The surface that this binder covers on O-acetyl-ADP-ribose deacetylase 1, from Pantoea vagans, is part helix and part loop. A glycine-rich loop offers backbone groups and a leucine, while the neighboring helices mix nonpolar side chains with polar and charged ones. The binder is a helical minibinder of 78 residues.

The target's sequence is: MKKITVIQGDITKVSAEAIVNAANSSLLGGGGVDGAIHRAGGPVILAECQLIRNRQGGCKVGDAVITGAGNLPADYVIHTVGPRWSDGRHDEDALLKRAYQSCFKLVDYHGIKTVSFPNISTGIYGFPKERAATIALDVIKHCIAENRTLENVNLVCFDAENYDLYLKLLN

The binder starts as: MTPEESALIVRFLAFAQNQEDEEFKRQFQQLVDIWDEGDSETRRRVEGVAVLLGLMLARGATEEEVLAQLRASVEELQ

Co-folded model of the target and the binder:
Amino acid sequence: MKKITVIQGDITKVSAEAIVNAANSSLLGGGGVDGAIHRAGGPVILAECQLIRNRQGGCKVGDAVITGAGNLPADYVIHTVGPRWSDGRHDEDALLKRAYQSCFKLVDYHGIKTVSFPNISTGIYGFPKERAATIALDVIKHCIAENRTLENVNLVCFDAENYDLYLKLLN
Amino acid sequence: MTPEESALIVRFLAFAQNQEDEEFKRQFQQLVDIWDEGDSETRRRVEGVAVLLGLMLARGATEEEVLAQLRASVEELQ
Repeated sequence: MKKITVIQGDITKVSAEAIVNAANSSLLGGGGVDGAIHRAGGPVILAECQLIRNRQGGCKVGDAVITGAGNLPADYVIHTVGPRWSDGRHDEDALLKRAYQSCFKLVDYHGIKTVSFPNISTGIYGFPKERAATIALDVIKHCIAENRTLENVNLVCFDAENYDLYLKLLN
Repeated sequence: MTPEESALIVRFLAFAQNQEDEEFKRQFQQLVDIWDEGDSETRRRVEGVAVLLGLMLARGATEEEVLAQLRASVEELQ
């Protein structure tokens, strides 16, 4: 509870040491949170994403990469790629879990104390919202228990439905 | 990929994130999807399109001219 804060709002306005981006595997940018992060952070984040694309060809579903944060109120952006929802029989639960785990590996490696997460895969990617929220909270609680240096995880929801789901599941 | 080409790609991508025109956003999303679903040759062609569009912007192309070329390039890649 003290380490998990649920916020309804614009993730680009929430101060944190790291901001997680719901990216696509190309790292080219996109709509939703991805577009908002690049608009607010400025082109340096896209330039760092280009270097990552040159080196490794993007970011696979379930993986995460890290960049600077440009003009965002953060030191880092952690770009992760959640799965597209099909019918739940294509490892979607496991891939979503892996995306959160990959983010926390980078949090641990960089000694990050405060991280903000958007909702991952529940927009155009179609992951059922309550199912995704349940998976996210399970992974976050597990990772917080194992990490002693994290001070706070912000769960920043653009929409009221995802926000209300987190409040319900935390109570 | 040269530093110059990378800078042109970034110029286009930054421009694209700031577009509010719905047709532009639709065409940009199609370009992203083509990259995501494509093989290495297709991905190289998508990056070539981004270089071209970035160069057009560097030379003062209007938003309408960039959209027209983006639409044409997406059609050709499909």

Nothing here is measured in an experiment; structures and binding effects alike are computed.

At the start, the binder's first helix lies against the target's helices and reaches the glycine-rich loop, its second helix mostly meets loops, and its third supplies a salt bridge. Each mutant is made from the best design so far and compared with it, beginning with the starting design.

Does V32H leave predicted binding unchanged? No, it goes down sharply. In the binder's second helix, V32 rests against the target's N24 and L28, and with histidine there the binder cannot be placed reliably. A larger, polar ring probably fits poorly where a compact nonpolar side chain meets leucine.

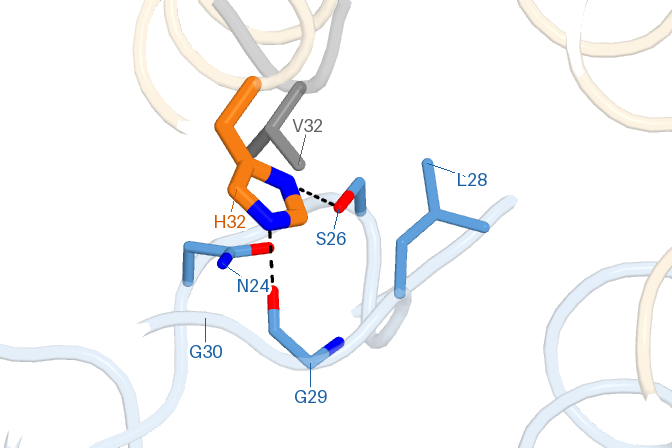
V32H is shown with the old side chain in gray, the new one in orange, and target residues including N24 and L28 in blue. In every panel, a dashed line is a polar contact in that particular model; a bond that most other predictions lack is treated as absent in the text.

True or false: with W35Q and D36S, the binder is predicted to bind less well than the best design so far? True, and by a wide margin. In the second helix, W35 spreads across the target's S26, L28, R53 and G57, while the binder's D36 hydrogen-bonds to target S25. The mutant has no dependable docked position. Losing the broad tryptophan ring is a plausible cause, but the two edits cannot be separated.

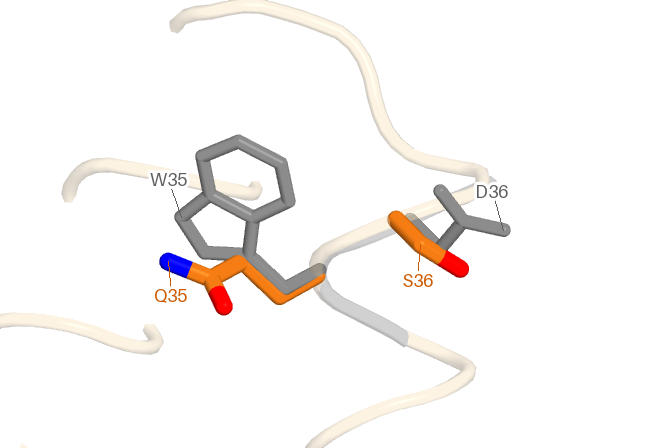
W35Q and D36S are shown with the old binder laid onto the new pose and no target residue near enough to draw.

Does D33W cost us anything in predicted binding? Yes, a great deal is lost. D33, also in the second helix, forms a salt bridge with the target's R84, and after the edit the arrangement of the complex is uncertain. Tryptophan removes the negative charge and adds bulk, either of which could be the trouble.

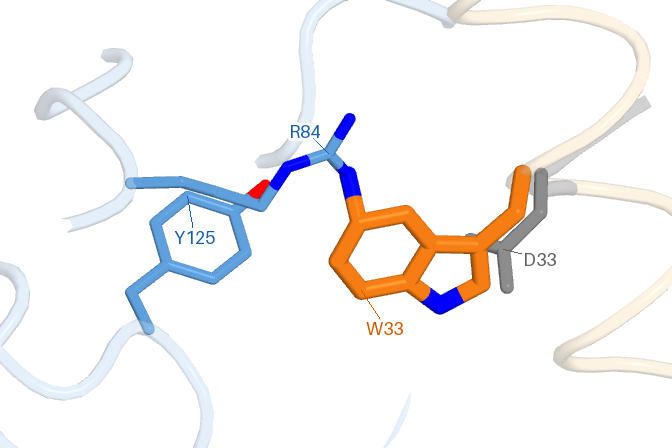
D33W appears beside the target's R84 and Y125.

Do M1S and E63D weaken or strengthen predicted binding? They weaken it. At the binder's tip, M1 only grazes the target's Q50 and N54, whereas S1 hydrogen-bonds to both. Position 63, in the fourth helix, has no lasting target contact either way. The binder's S6 and V10 gain contacts too, but its W35 loses touch with target R53. That loss may outweigh the gains, though neither edit can be singled out.

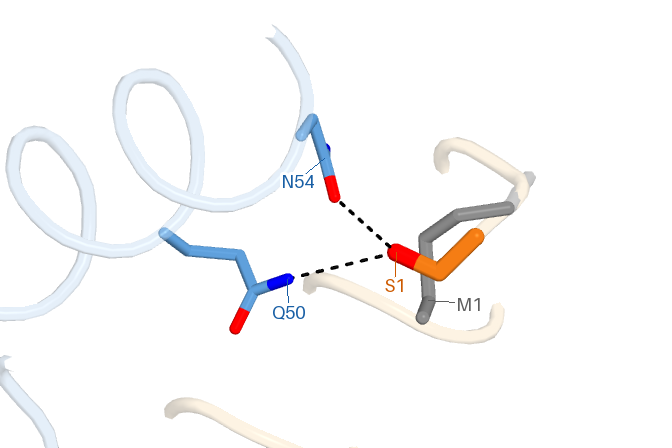
M1S is shown with the target's Q50 and N54.

Do M1Y and I9L leave modelled binding unchanged? No, it falls steeply. Tyrosine at the binder's tip skims the target's Q50 and N54 as methionine does, and leucine in the first helix keeps isoleucine's contact with target Q50. Elsewhere, binder V10 gains target P43, binder Q17 loses its hydrogen bond to the backbone of target L28, and binder W35 leaves target R53. These modest shifts do not readily explain so large a drop.

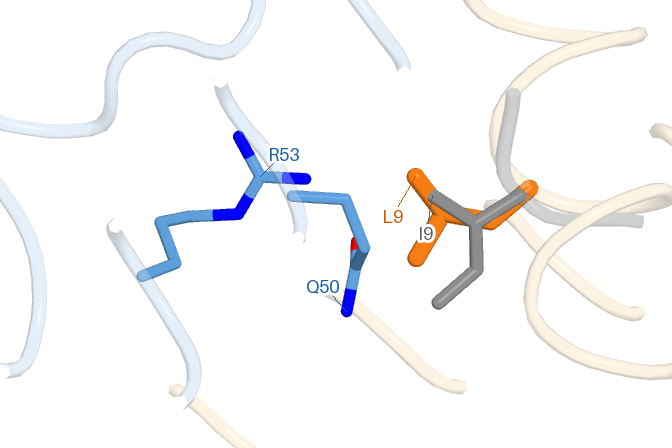
I9L is shown near the target's Q50 and R53.

True or false: with F28Y and W35F, computed binding falls short of the best design so far? True, it falls far short. Both edits lie in the second helix, where F28 lightly brushes the target's L28, G29 and G30 and the binder's W35 makes its broad contact. No trustworthy complex emerges. Phenylalanine may cover too little of tryptophan's site, although it is not tested alone.

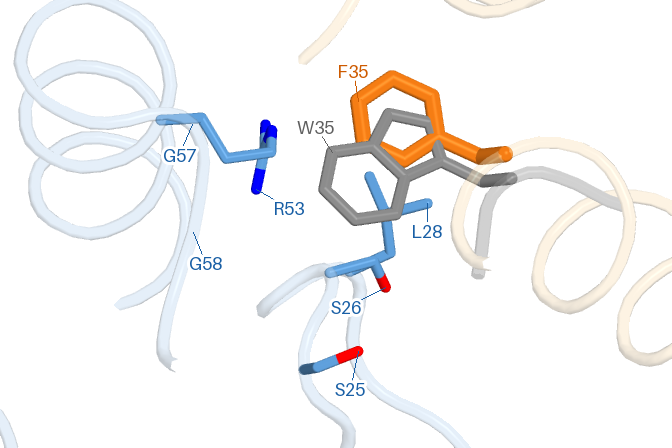
W35F is shown among the target's S26, L28, R53 and G57.

Do W35Y and R45M cost us anything in expected binding? Yes, the loss is large. The binder's Y35 still meets the target's S26, L28 and R53 but no longer G57, and binder D36 loses its hydrogen bond to target S25. Position 45, in the third helix, has no consistent target contact before or after. The contacts suggest that the smaller ring is an incomplete substitute, without ruling out an indirect effect of R45M.

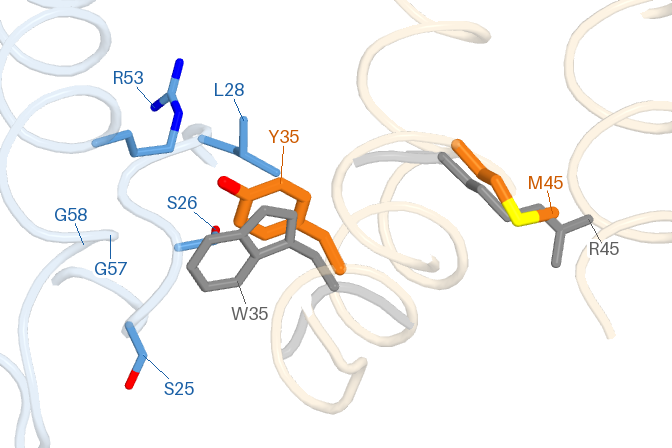
W35Y and R45M are shown with target residues including S25, L28, R53 and G57.

Do S6D and I9A weaken or strengthen modelled binding? They weaken it greatly. In the first helix, S6 sits at the fringe of the target's Q50 and N54, and the binder's I9 leans on that same glutamine. The mutant's placement is unreliable. Alanine offers less packing surface and aspartate brings a charge beside neutral amides, so either could contribute.

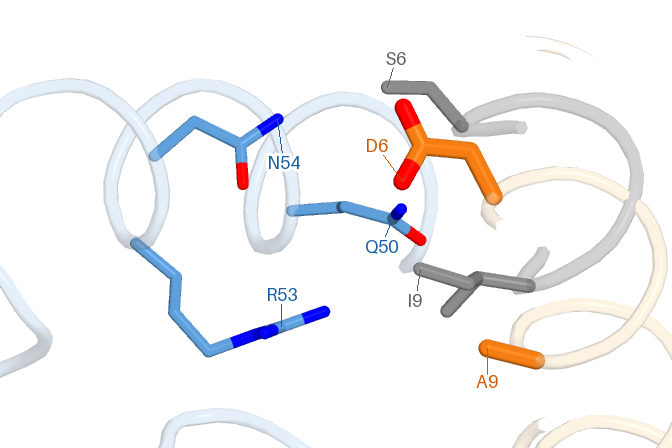
S6D and I9A appear with the target's Q50, R53 and N54.

Do F28Y and D36T leave predicted binding unchanged? No, it drops a long way. These second-helix edits add a hydroxyl near the target's glycine-rich loop and replace the aspartate that hydrogen-bonds to target S25. The binder no longer docks convincingly. Threonine is uncharged and branches close to the backbone, so it may not reproduce that bond, but the pair leaves the cause open.

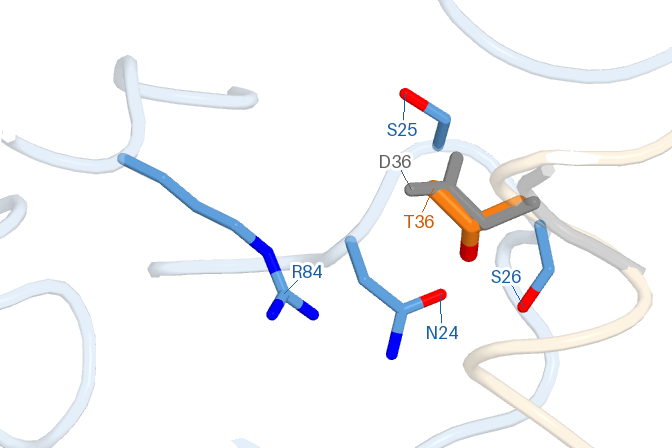
D36T is shown with the target's N24, S25, S26 and R84.

True or false: with D33E, the binder is expected to hold the target less well? True, it is. Glutamate keeps the salt bridge with target R84, and the binder's V10 and F28 gain contact with the target's P43 and L28, respectively. However, binder D36 loses its hydrogen bond to target S25. The longer side chain may nudge the second helix, which suggests that length matters here as well as charge.

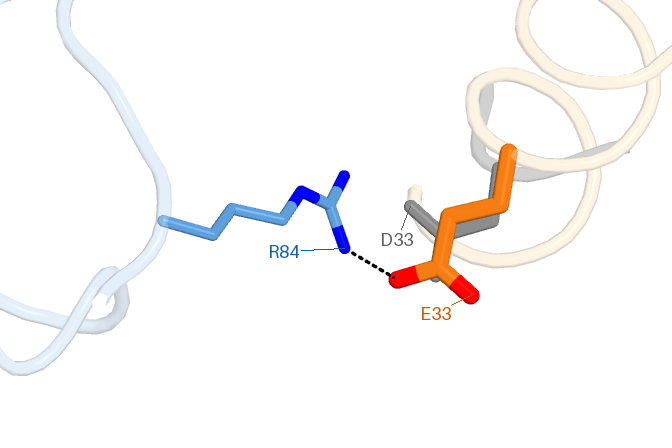
D33E is shown beside the target's R84.

Does Q17T cost us anything in predicted binding? No, it holds about level, though without a gain the edit is not kept. In the first helix, Q17 hydrogen-bonds to the backbone of the target's L28 and G30 and touches its G29 and H38. Threonine retains only the H38 contact and a hydrogen bond from the binder's backbone to target R39. The glutamine's side-chain bonds apparently add little, perhaps because water can satisfy the same groups.

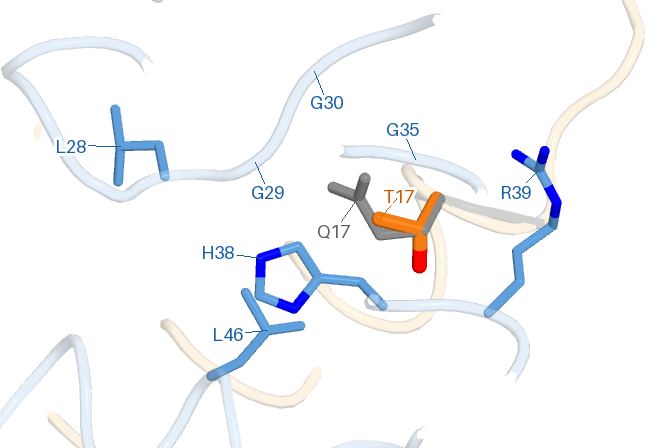
Q17T is shown with the target's L28, G29, G30, H38 and R39.

Do M1S and Q17M weaken or strengthen predicted binding? They strengthen it, and this mutant becomes the best design so far. The binder's S1 hydrogen-bonds to the target's Q50 and N54. Its M17 gives up glutamine's bonds to the loop but lies against the target's G29 and H38 and keeps the backbone bond to target R39. Binder F28 also settles onto target L28. Flexible, nonpolar methionine may suit this patch, but neither edit is isolated, and M1S fares worse when paired with E63D. Both edits carry forward.

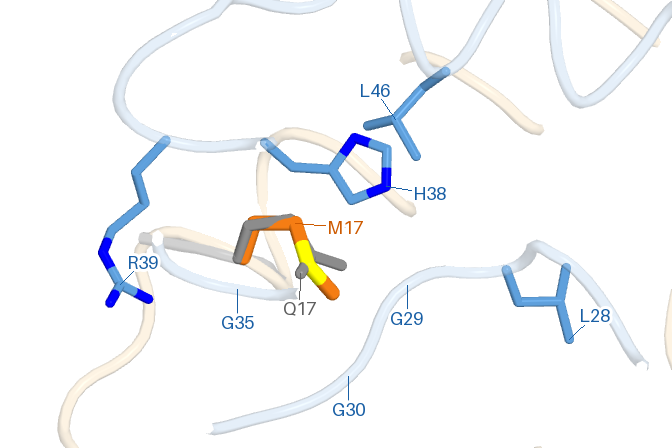
Q17M is shown with the target's G29, G30, H38 and R39.

Do F28Q and E47L leave computed binding unchanged? No, it goes down heavily. The binder's F28 now rests on the target's L28 and G29, and its E47, in the third helix, forms a salt bridge with target R53. With both replaced, no clear binding position is found. Losing the aromatic ring, the charge pair or both could account for this.

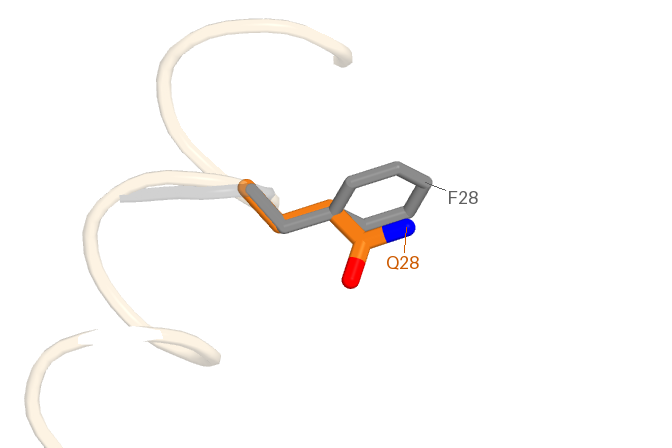
F28Q is shown with the old binder laid onto the new pose and no target residue within drawing range.

True or false: with E47F and T62S, modelled binding no longer matches the best design so far? True, it is far weaker. Phenylalanine cannot replace the salt bridge from binder E47 to target R53, while T62 lies in a binder loop without a stable target contact. The mutant's docking is again uncertain. This mutant and the previous one both remove the acid, which points to its importance without proving it.

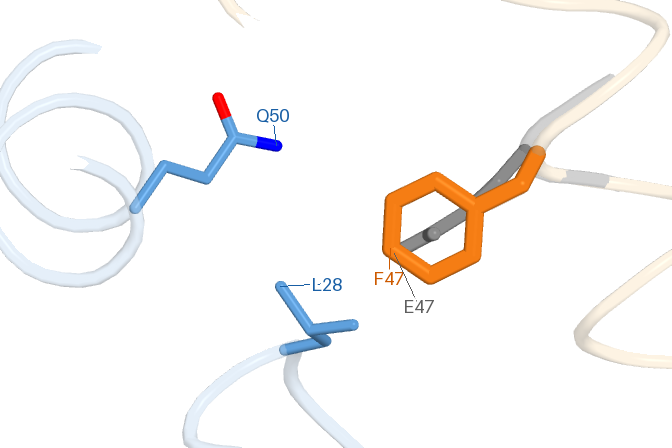
E47F is shown near the target's L28 and Q50, with the old binder laid onto the new pose.

Do S1Q and L13Y cost us anything in predicted binding? Yes, binding is lost. The binder's Q1 keeps a hydrogen bond to target Q50 but not N54. In the first helix, L13 touches the target's L28 and L46, whereas tyrosine reaches only L28. Nearby contacts shuffle: binder I9 moves from target Q50 to L28, binder V10 trades target A47 for Q50, binder S6 bonds to target Q50, and binder F28 leaves target L28. The bulkier ring may displace the helix, though S1Q could share the blame.

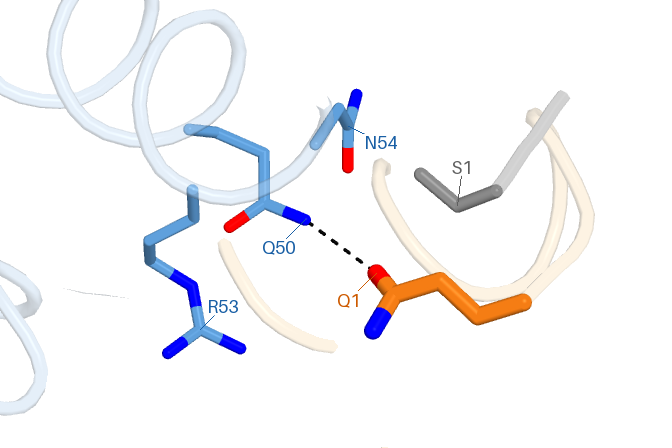
S1Q appears with the target's Q50, R53 and N54.

Do V10M and W35Y weaken or strengthen expected binding? They weaken it severely. V10, in the first helix, nestles against the target's L46 and A47, and the binder's W35 spans the target's S25, S26, L28, R53 and G57. The new contacts are too uncertain to read. Methionine may crowd the valine's site, and tyrosine may again be too small to replace tryptophan.

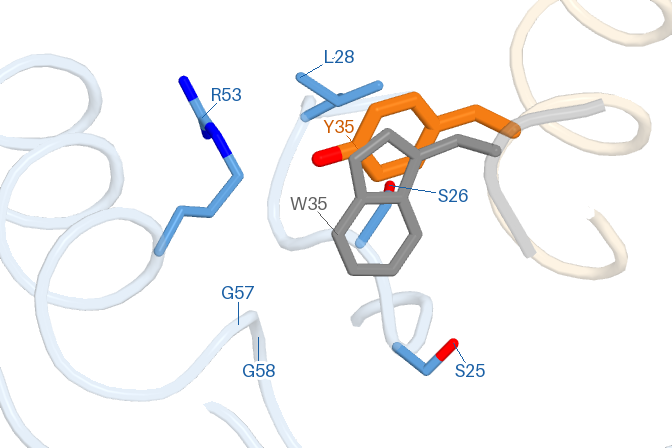
W35Y is shown among the target's S25, S26, L28, R53 and G57.

Does S40E leave predicted binding unchanged? No, it goes up, and the edit joins the best design so far. Position 40 lies in the binder's third helix, and neither serine nor glutamate makes a persistent contact with the target, so contacts do not explain the gain. Glutamate generally favors helices more than serine does and might steady the fold, but that is conjecture.

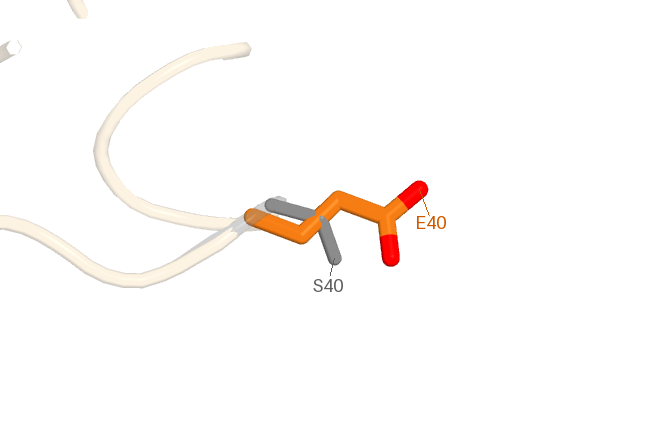
S40E is shown with no target residue close enough to draw.

True or false: with S6N and F28Y, the binder is predicted to bind less well than the best design so far? False; predicted binding is slightly better, and both edits are kept. By now the binder's S6 touches target Q50 and hydrogen-bonds to target N54, and asparagine does the same. The binder's Y28 exchanges phenylalanine's packing against the target's L28 and G29 for a hydrogen bond to the backbone of that leucine, while binder S1 loses its bond to target Q50. The new backbone bond may help, but F28Y also appears in two much poorer mutants, so its own contribution is unresolved.

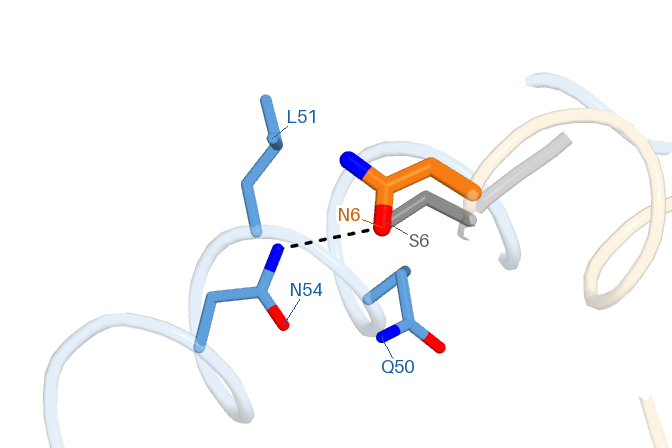
S6N is shown with the target's Q50, L51 and N54.

Do M17Y and V32M cost us anything in modelled binding? Yes, the cost is heavy. The binder's M17 lies over the target's G29, G30 and H38, and its V32 against the target's N24 and L28. The mutant cannot be positioned with any assurance. Both edits add bulk near the target's loop, so crowding is a reasonable guess that also fits V32H.

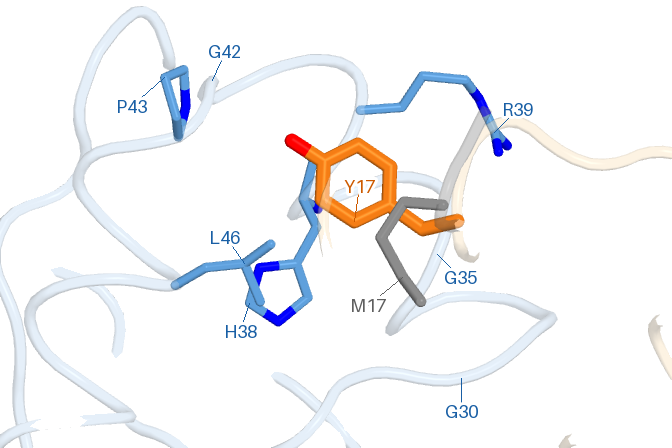
M17Y is shown with the target's G30, G35, H38 and R39.

The best design overall carries M1S, S6N, Q17M, F28Y and S40E. It is predicted to bind far better than the starting design, and its interface is modelled with confidence.

Its sequence is: STPEENALIVRFLAFAMNQEDEEFKRQYQQLVDIWDEGDEETRRRVEGVAVLLGLMLARGATEEEVLAQLRASVEELQ

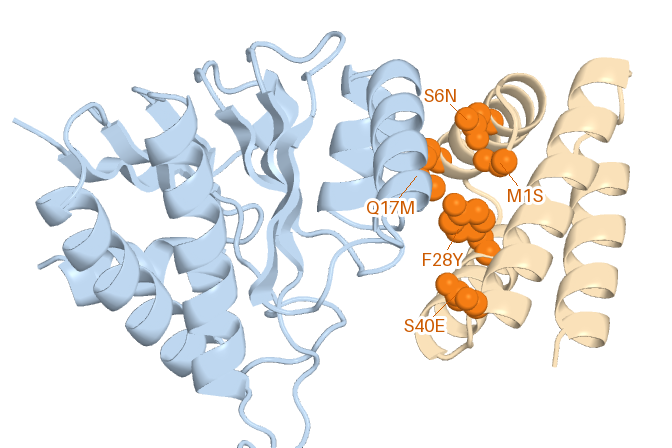
The final complex is shown with the target in pale blue, the binder in pale orange, and side chains that differ from the start as orange spheres.

For this target, the predictions favor a second helix that keeps a compact V32 against the target's N24 and L28, and a broad W35 across its S26, L28, R53 and G57. They also favor three acidic binder residues: D33 facing target R84, where even glutamate does worse, D36 facing target S25, and E47 facing target R53. Single edits support the choices at binder positions 32 and 33; the others rest on paired edits.

Along the first helix, the favored pattern is nonpolar I9, V10 and L13, covering the target's Q50, A47, L46 and L28. There is more freedom at binder position 17, where threonine is tolerated and methionine belongs to an improved pair. The best design also offers small polar side chains at positions 1 and 6 to target N54, a tyrosine at 28 to the backbone of the target's loop, and a glutamate at 40 outside the contact surface. The predictions argue against shrinking the tryptophan, removing the interface acids, enlarging the closely packed valines and leucine, or assuming that extra hydrogen bonds alone make a better binder.